# Substitutions in a minibinder against a YkgJ family protein

A phenylalanine at the very end of the target chain marked one edge of the binding site, which also held three tryptophans and several charged side chains. The target was a bacterial YkgJ family cysteine cluster protein, and the binder was a helical minibinder of 66 residues. All structures and binding outcomes described here were computed, and none was measured.

Target sequence: MEVSISQMVSETVRKIEGLISDISGLQSAYVEHICSKCEAPCCTRVHYLFSEKDILYSRLSGRKHGWRREAFTKKGCWFLGPTGCFLAPQSRPFICHSYICPDLKAEIRRNSPDLLADLEAKFKLISMLRSQMWAEYLDVF

Starting binder sequence: MRRFLALFVREFKDYYSEEYLERMLERFYKIVEEKLKGKSEEEIERRFEELARDQLELWKELYRGN

In silico complex, binder last:
Amino acid sequence: MEVSISQMVSETVRKIEGLISDISGLQSAYVEHICSKCEAPCCTRVHYLFSEKDILYSRLSGRKHGWRREAFTKKGCWFLGPTGCFLAPQSRPFICHSYICPDLKAEIRRNSPDLLADLEAKFKLISMLRSQMWAEYLDVF
Amino acid sequence: MRRFLALFVREFKDYYSEEYLERMLERFYKIVEEKLKGKSEEEIERRFEELARDQLELWKELYRGN
């Protein structure tokens, strides 16, 4: 079935893409530094699930997973590989970007409090845009 | 709703608990019910089924693509 998406929904998706690229870049050095030293990284302990908004975003942005079914029998996150997450930043569930654990948050706050405020503002904006994307999709039905 | 829950469970039980899928479909129904406030139960049910069906295909495409 060919999905005909309004120009407004496409624009909303592009805004989300841009913001995810921004926050991924802003966080990367802190994540690499803090998470590499963490005794119990989040990805080793939890399964991160794609929500309905994540699935819609993936479809509308043309993103795909690069994973195999057998990965779903491992402990912790199914997308965690030997060199880190198998998913490109744009293919991850939003929670993987927006959750900042207490240790990471404290480090960012200590070194760059303006960055933490910027990240949190962007998380809120992305959340709003994801809700807008969902609402625009629902208008079709 | 029970029909679509069975379909989602059949396809996605390896990824999501049945409880999660049930709550998800309940959310879909409530959203449709709110958008169509004042419409008949038949119209609400029809729109819910259209949404659930489209979502099922989107999920299948994502989890079976590549």
């Amino acid at each position: 079935m060919e999905v005909s998406i309004s120009q407004m929904v496409s624009e909303t998706v592009r805004k989300i893409e841009g913001l995810i690229s921004d926050i991924s870049g802003l966080q990367s050095a802190y994540v690499e530094h803090i998470c590499s030293k963490c005794e119990a990284p989040c990805c080793t302990r939890v399964h991160y699930l794609f929500s309905e908004k994540d699935i819609l975003y993936s479809r509308l942005s043309g993103r795909k997973h690069g994973w195999r079914r057998e990965a779903f029998t491992k402990k912790g996150c199914w997308f965690l590989g030997p060199t880190g997450c198998f998913l490109a930043p744009q293919s991850r569930p939003f929670i993987c970007h927006s959750y900042i654990c207490p240790d990471l948050k404290a480090e960012i706050r200590r070194n760059s409090p303006d960055l933490l405020a910027d990240l949190e503002a962007k998380f809120k904006l992305i959340s709003m845009l994801r809700s807008q994307m969902w609402a625009e999709y629902l208008d079709v039905f | 709703m029970r029909r679509f829950l069975a379909l989602f469970v059949r396809e996605f039980k390896d990824y999501y608990s049945e409880e999660y899928l049930e709550r998800m479909l309940e959310r879909f129904y409530k959203i449709v019910e709110e958008k169509l406030k004042g419409k008949s139960e038949e119209e609400i049910e029809r729109r819910f089924e259209e949404l659930a069906r489209d979502q099922l295909e989107l999920w299948k495409e994502l989890y079976r693509g590549n």

The starting model met the target through helices 2 and 3 and the loop before helix 2. Each variant was made from the best binder so far, called the baseline, and compared with it.

Variant 1. Y15H replaced a loop tyrosine that lay against the target's Trp67, Phe72 and Trp78. Next to the baseline, the variant was predicted to bind equally well, and it was not kept. Histidine still met Trp78 and traded the other two rings for target Arg69, suggesting that a smaller ring could serve here.

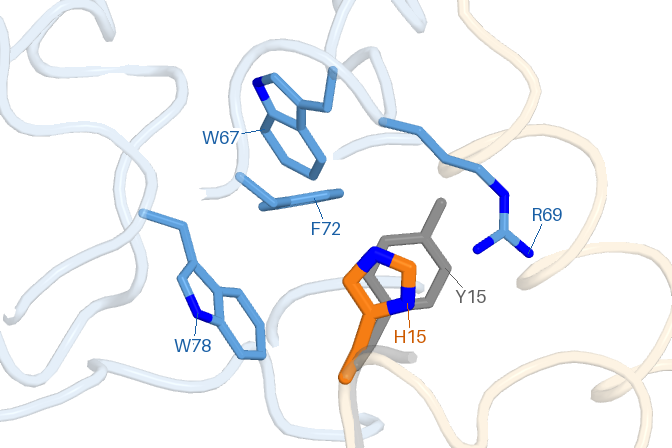
Y15H beside target Trp67, Arg69, Phe72 and Trp78, with the old side chain gray, the new one orange and target residues blue. These views use one predicted model apiece and draw its polar contacts as dashes; only those that persist from model to model count as bonds in the text.

Variant 2. D14E lengthened an acidic loop residue that only grazed target Trp78. The sequence containing it bound with unchanged tightness in the model and was set aside. Glutamate made the same faint contact, so the extra methylene apparently added little.

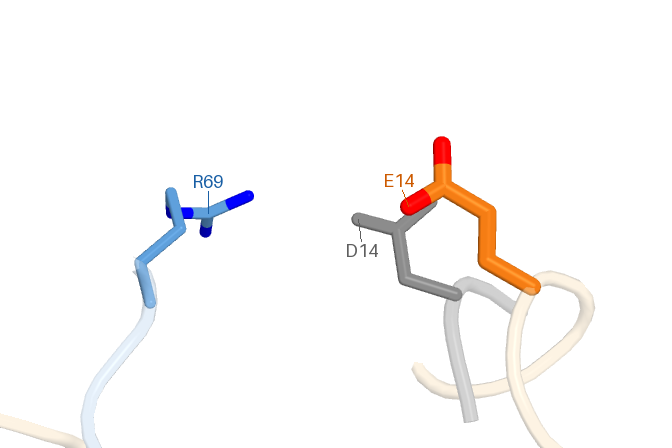
D14E with target Arg69.

Variant 3. Q55F replaced a helix 3 glutamine that rested on target Trp134 and hydrogen-bonded to target Tyr137. Predicted binding deteriorated, and glutamine stayed. The ring contacted the target's Glu52, Ile55, Leu56 and Trp134, while binder Ile31 gained Trp134 and binder Leu51 lost Tyr137. A bulky nonpolar group may have fitted poorly beside the charged Glu52, despite touching more of the target.

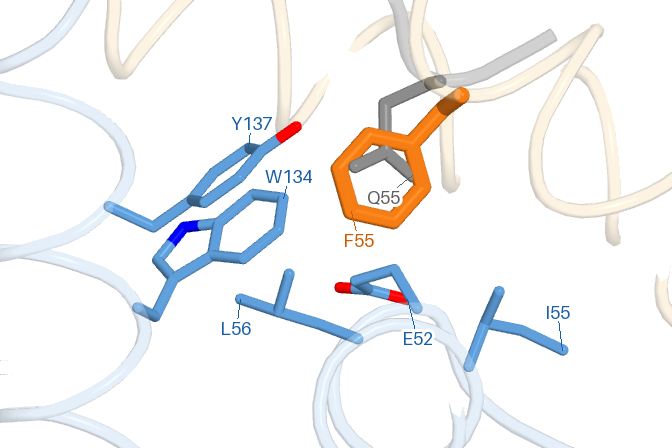
Q55F with target Glu52, Ile55, Leu56, Trp134 and Tyr137.

Variant 4. D54P replaced a helix 3 aspartate that hydrogen-bonded to target Tyr137 and leaned on the target's terminal Phe141. The computed result was a large loss relative to the baseline, and the variant was dropped. It could not be placed reliably on the target. Proline lacks the amide hydrogen that a helical backbone needs, so it probably distorted a helix carrying much of the interface.

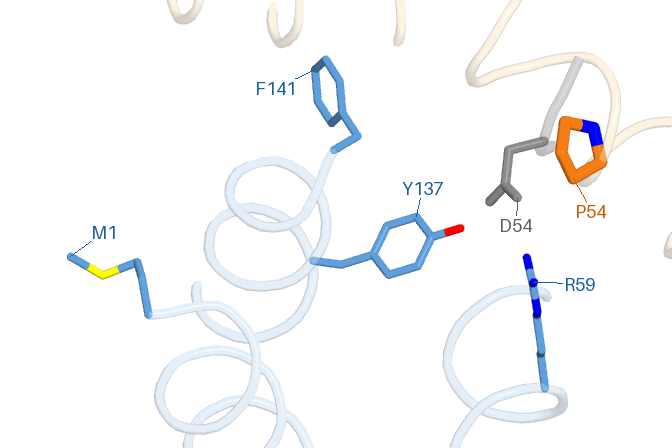
D54P with target Met1, Arg59, Tyr137 and Phe141.

Variant 5. Y20W enlarged a helix 2 aromatic residue that touched target Leu49. The variant was predicted to bind better than the baseline and took its place. Tryptophan lay against target Ser51. Elsewhere, binder Met24 reached target Glu52, binder Glu50 reached target Phe141, and binder Arg47 hydrogen-bonded to the backbone of target Leu138. Target Tyr137 lost its contact with binder Leu51 and its hydrogen bond with binder Gln55. The broader ring may have helped by shifting how both helices sat.

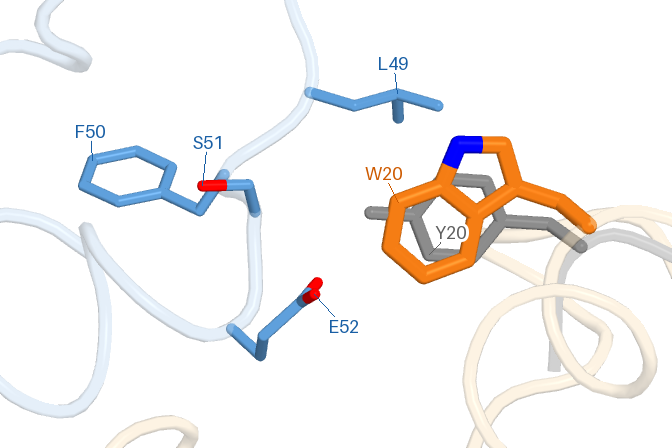
Y20W with target Leu49, Phe50, Ser51 and Glu52.

Variant 6. L62F replaced a leucine late in helix 3 that touched target Ile55. The new sequence bound far more tightly in the model and became the baseline. Phenylalanine kept Ile55 and added the target's Phe50, Ser58, His65 and Trp67. The ring likely filled a partly aromatic pocket that leucine had been too small to span.

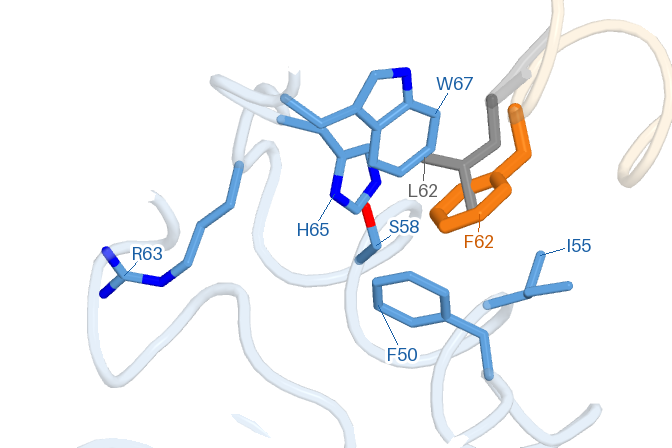
L62F with target Phe50, Ile55, Ser58, Arg63, His65 and Trp67.

Variant 7. K35R exchanged a helix 2 lysine that lay on target Leu138 and formed a salt bridge with target Asp139. Predicted binding remained comparable, so lysine was retained. Arginine preserved both interactions, as might be expected of another long, positive side chain. Gains elsewhere, including a hydrogen bond from binder Tyr15 to target Arg69, brought no evident benefit.

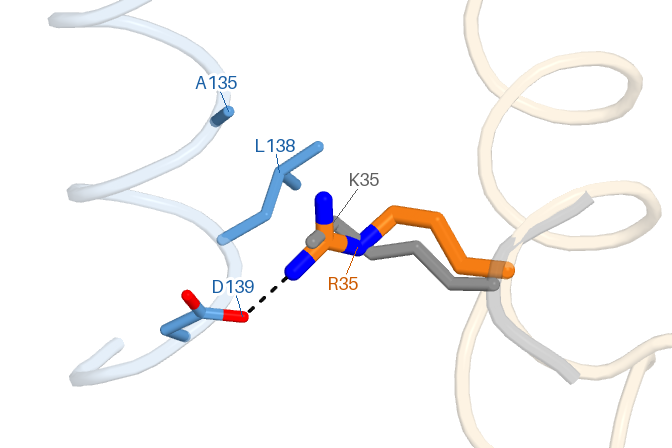
K35R with target Ala135, Leu138 and Asp139.

Variant 8. L58I moved the branch point of a helix 3 side chain that contacted the target's Ile55, Leu56 and Arg59. The computed result was a gain over the baseline, and the substitution was carried forward. Isoleucine touched Arg59 and target Tyr137. Binder Leu51 gained target Trp134 and Tyr137, and binder Gln55 recovered its hydrogen bond to Tyr137. Helix 3 may have settled more comfortably, although the contacts alone did not establish why.

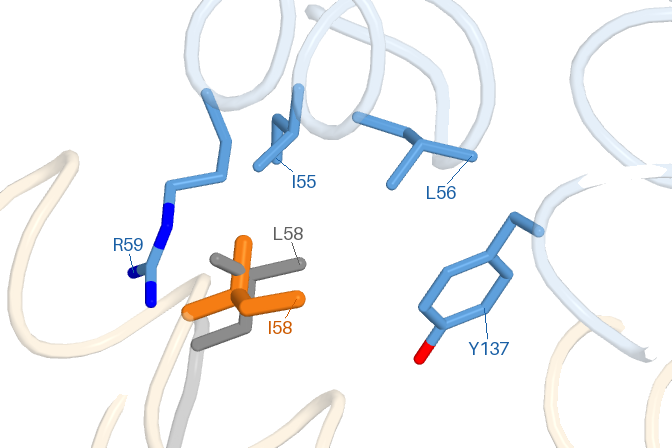
L58I with target Ile55, Leu56, Arg59 and Tyr137.

Variant 9. I58Y put a tyrosine where isoleucine had met target Arg59 and Tyr137. Next to the baseline, the variant was expected to bind equally well, and isoleucine stayed. Tyrosine lay on target Ile55 and Arg59, and binder Asp54 formed a salt bridge with Arg59, while binder Leu51 and Gln55 lost Tyr137. Either these changes offset each other or the Tyr137 contacts had not been the source of isoleucine's advantage.

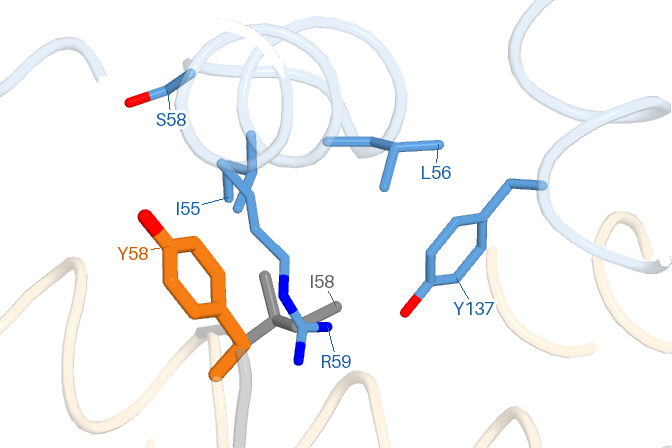
I58Y with target Ile55, Leu56, Ser58, Arg59 and Tyr137.

Variant 10. N66I changed the binder's terminal asparagine, which had no consistent partner on the target. The sequence bound with unchanged tightness in the prediction and was not adopted. Isoleucine merely brushed target Lys64 and His65, probably burying too little surface to matter.

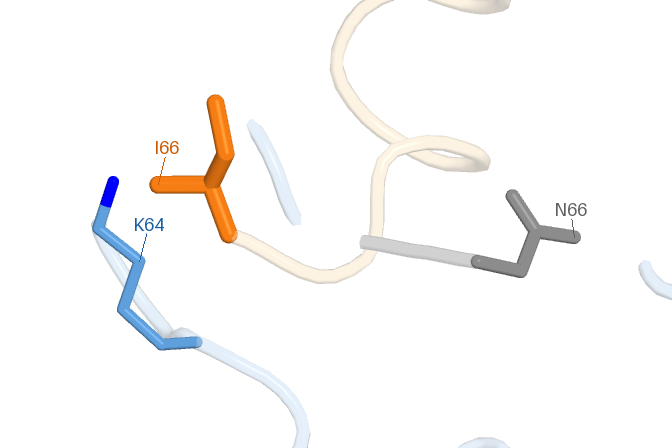
N66I with target Lys64, the old binder superposed on the new pose.

Variant 11. D14E was applied again, now to a baseline in which Asp14 formed a salt bridge with target Arg69. Modelled binding remained comparable, and aspartate was kept. Glutamate made the same bridge, suggesting that the flexible arginine could accommodate an acid of either length.

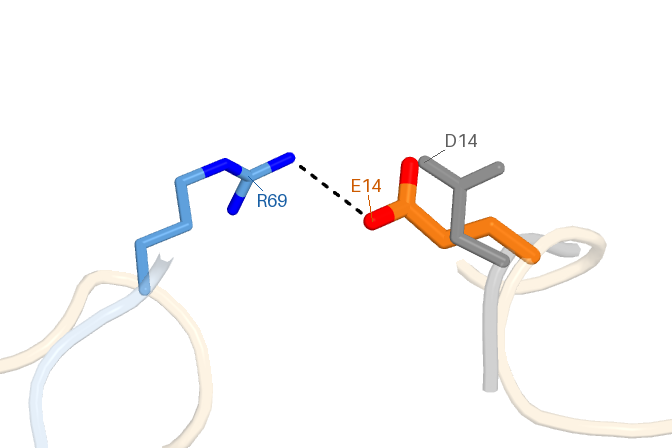
D14E with target Arg69.

Variant 12. F28M removed a helix 2 ring that sat against target Glu52 and Trp134. The computed result was parity with the baseline, which stood. Methionine only skimmed Trp134, and target Tyr137 lost binder Leu51 and Gln55 while gaining packing from binder Asp54. The contacts did not explain why the thinner packing cost so little.

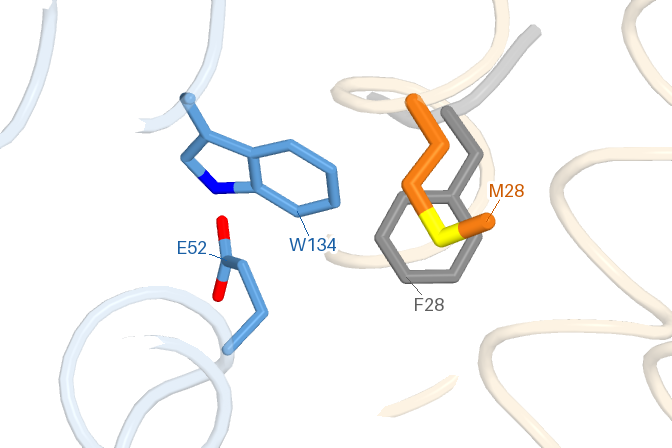
F28M with target Glu52 and Trp134.

Variant 13. K35A cut back the lysine that paired with target Asp139. The variant was predicted to bind as well as the baseline and was not taken forward. Alanine lost the salt bridge and made only slight contact with target Leu138. The bridge thus seemed dispensable, perhaps because water competed well for both charges.

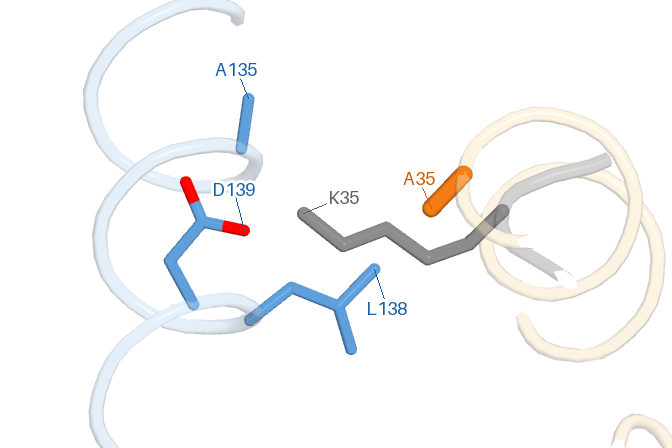
K35A with target Ala135, Leu138 and Asp139.

Variant 14. N66K placed a positive side chain at the binder's end, where asparagine still lacked a stable target contact. The sequence bound with unchanged tightness in the model and was set aside. Lysine scarcely reached target Lys64, consistent with a position lying outside the working interface.

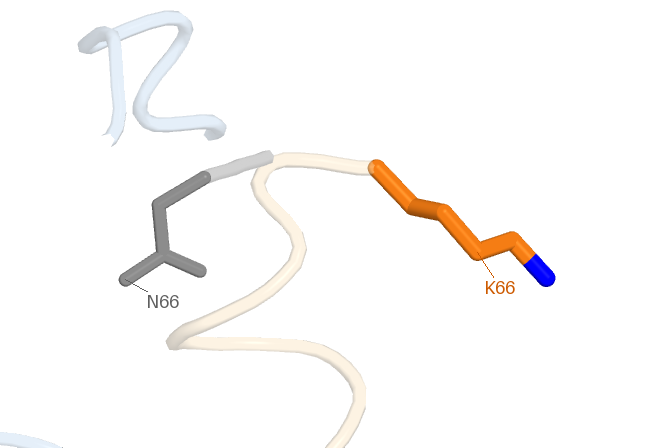
N66K with the old binder superposed on the new pose and no target residue near enough to draw.

Variant 15. K35E reversed the charge of the lysine bridged to target Asp139. Predicted binding deteriorated sharply, and the variant was rejected. No dependable bound arrangement emerged, so its contacts could not be read. Since arginine and alanine had both been tolerated, repulsion from Asp139 was a likelier cause than loss of the bridge.

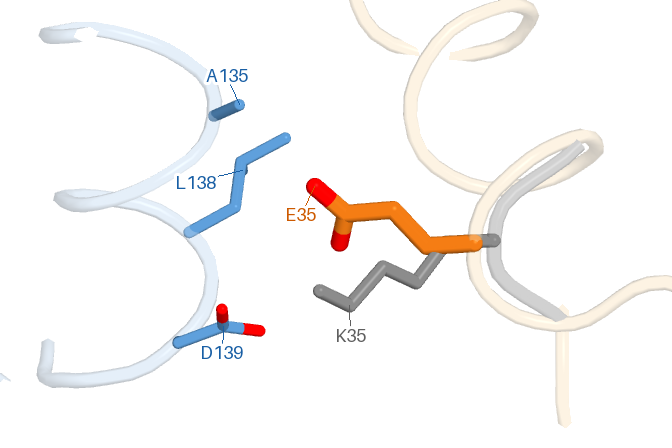
K35E superposed on the earlier design's pose, with target Ala135, Leu138 and Asp139.

Variant 16. Y63F removed the hydroxyl from a helix 3 tyrosine resting on target Trp67. The computed result was parity with the baseline, and tyrosine remained. Phenylalanine kept Trp67, added target Ile55 and Phe72, and hydrogen-bonded through its backbone to target Arg69. The hydroxyl appeared unnecessary, and the added contacts gave no clear advantage.

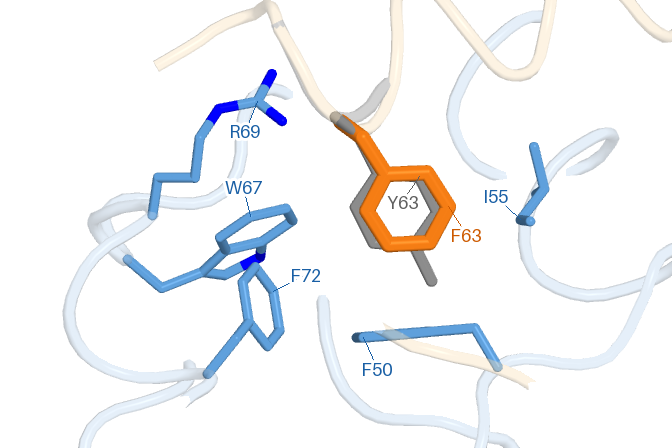
Y63F with target Phe50, Ile55, Trp67, Arg69 and Phe72.

The best design overall was Y20W/L58I/L62F. Its interface was modelled with confidence, and it was predicted to bind far better than the starting binder.

Final binder sequence: MRRFLALFVREFKDYYSEEWLERMLERFYKIVEEKLKGKSEEEIERRFEELARDQLEIWKEFYRGN

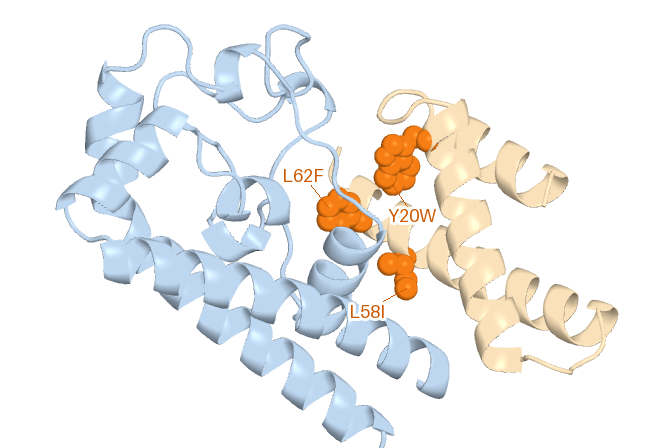
The whole final complex, with the target pale blue, the binder pale orange and side chains that differ from the start as orange spheres.

Against this target, the predictions most favored a phenylalanine at binder position 62, reaching among the target's Phe50, Ile55, His65 and Trp67. They also preferred tryptophan at binder position 20, beside target Leu49 and Ser51, and isoleucine over leucine at position 58, beside target Arg59, where tyrosine did about as well as isoleucine. The modelled interface further rested on binder residues that were never varied: Tyr16 bonded to the backbone of target Phe50, Arg27 and Trp59 met target Glu52, and Leu51 sat among the target's Trp134, Tyr137, Leu138 and Phe141.

The predictions were indifferent to the substitutions tried at binder positions 14, 15, 28, 63 and 66, and extra contacts alone were a poor guide to improvement. They favored keeping the polar Gln55 over a bulky phenylalanine, keeping proline out of helix 3 at position 54, and giving position 35 a positive or small neutral side chain, with no acid facing target Asp139.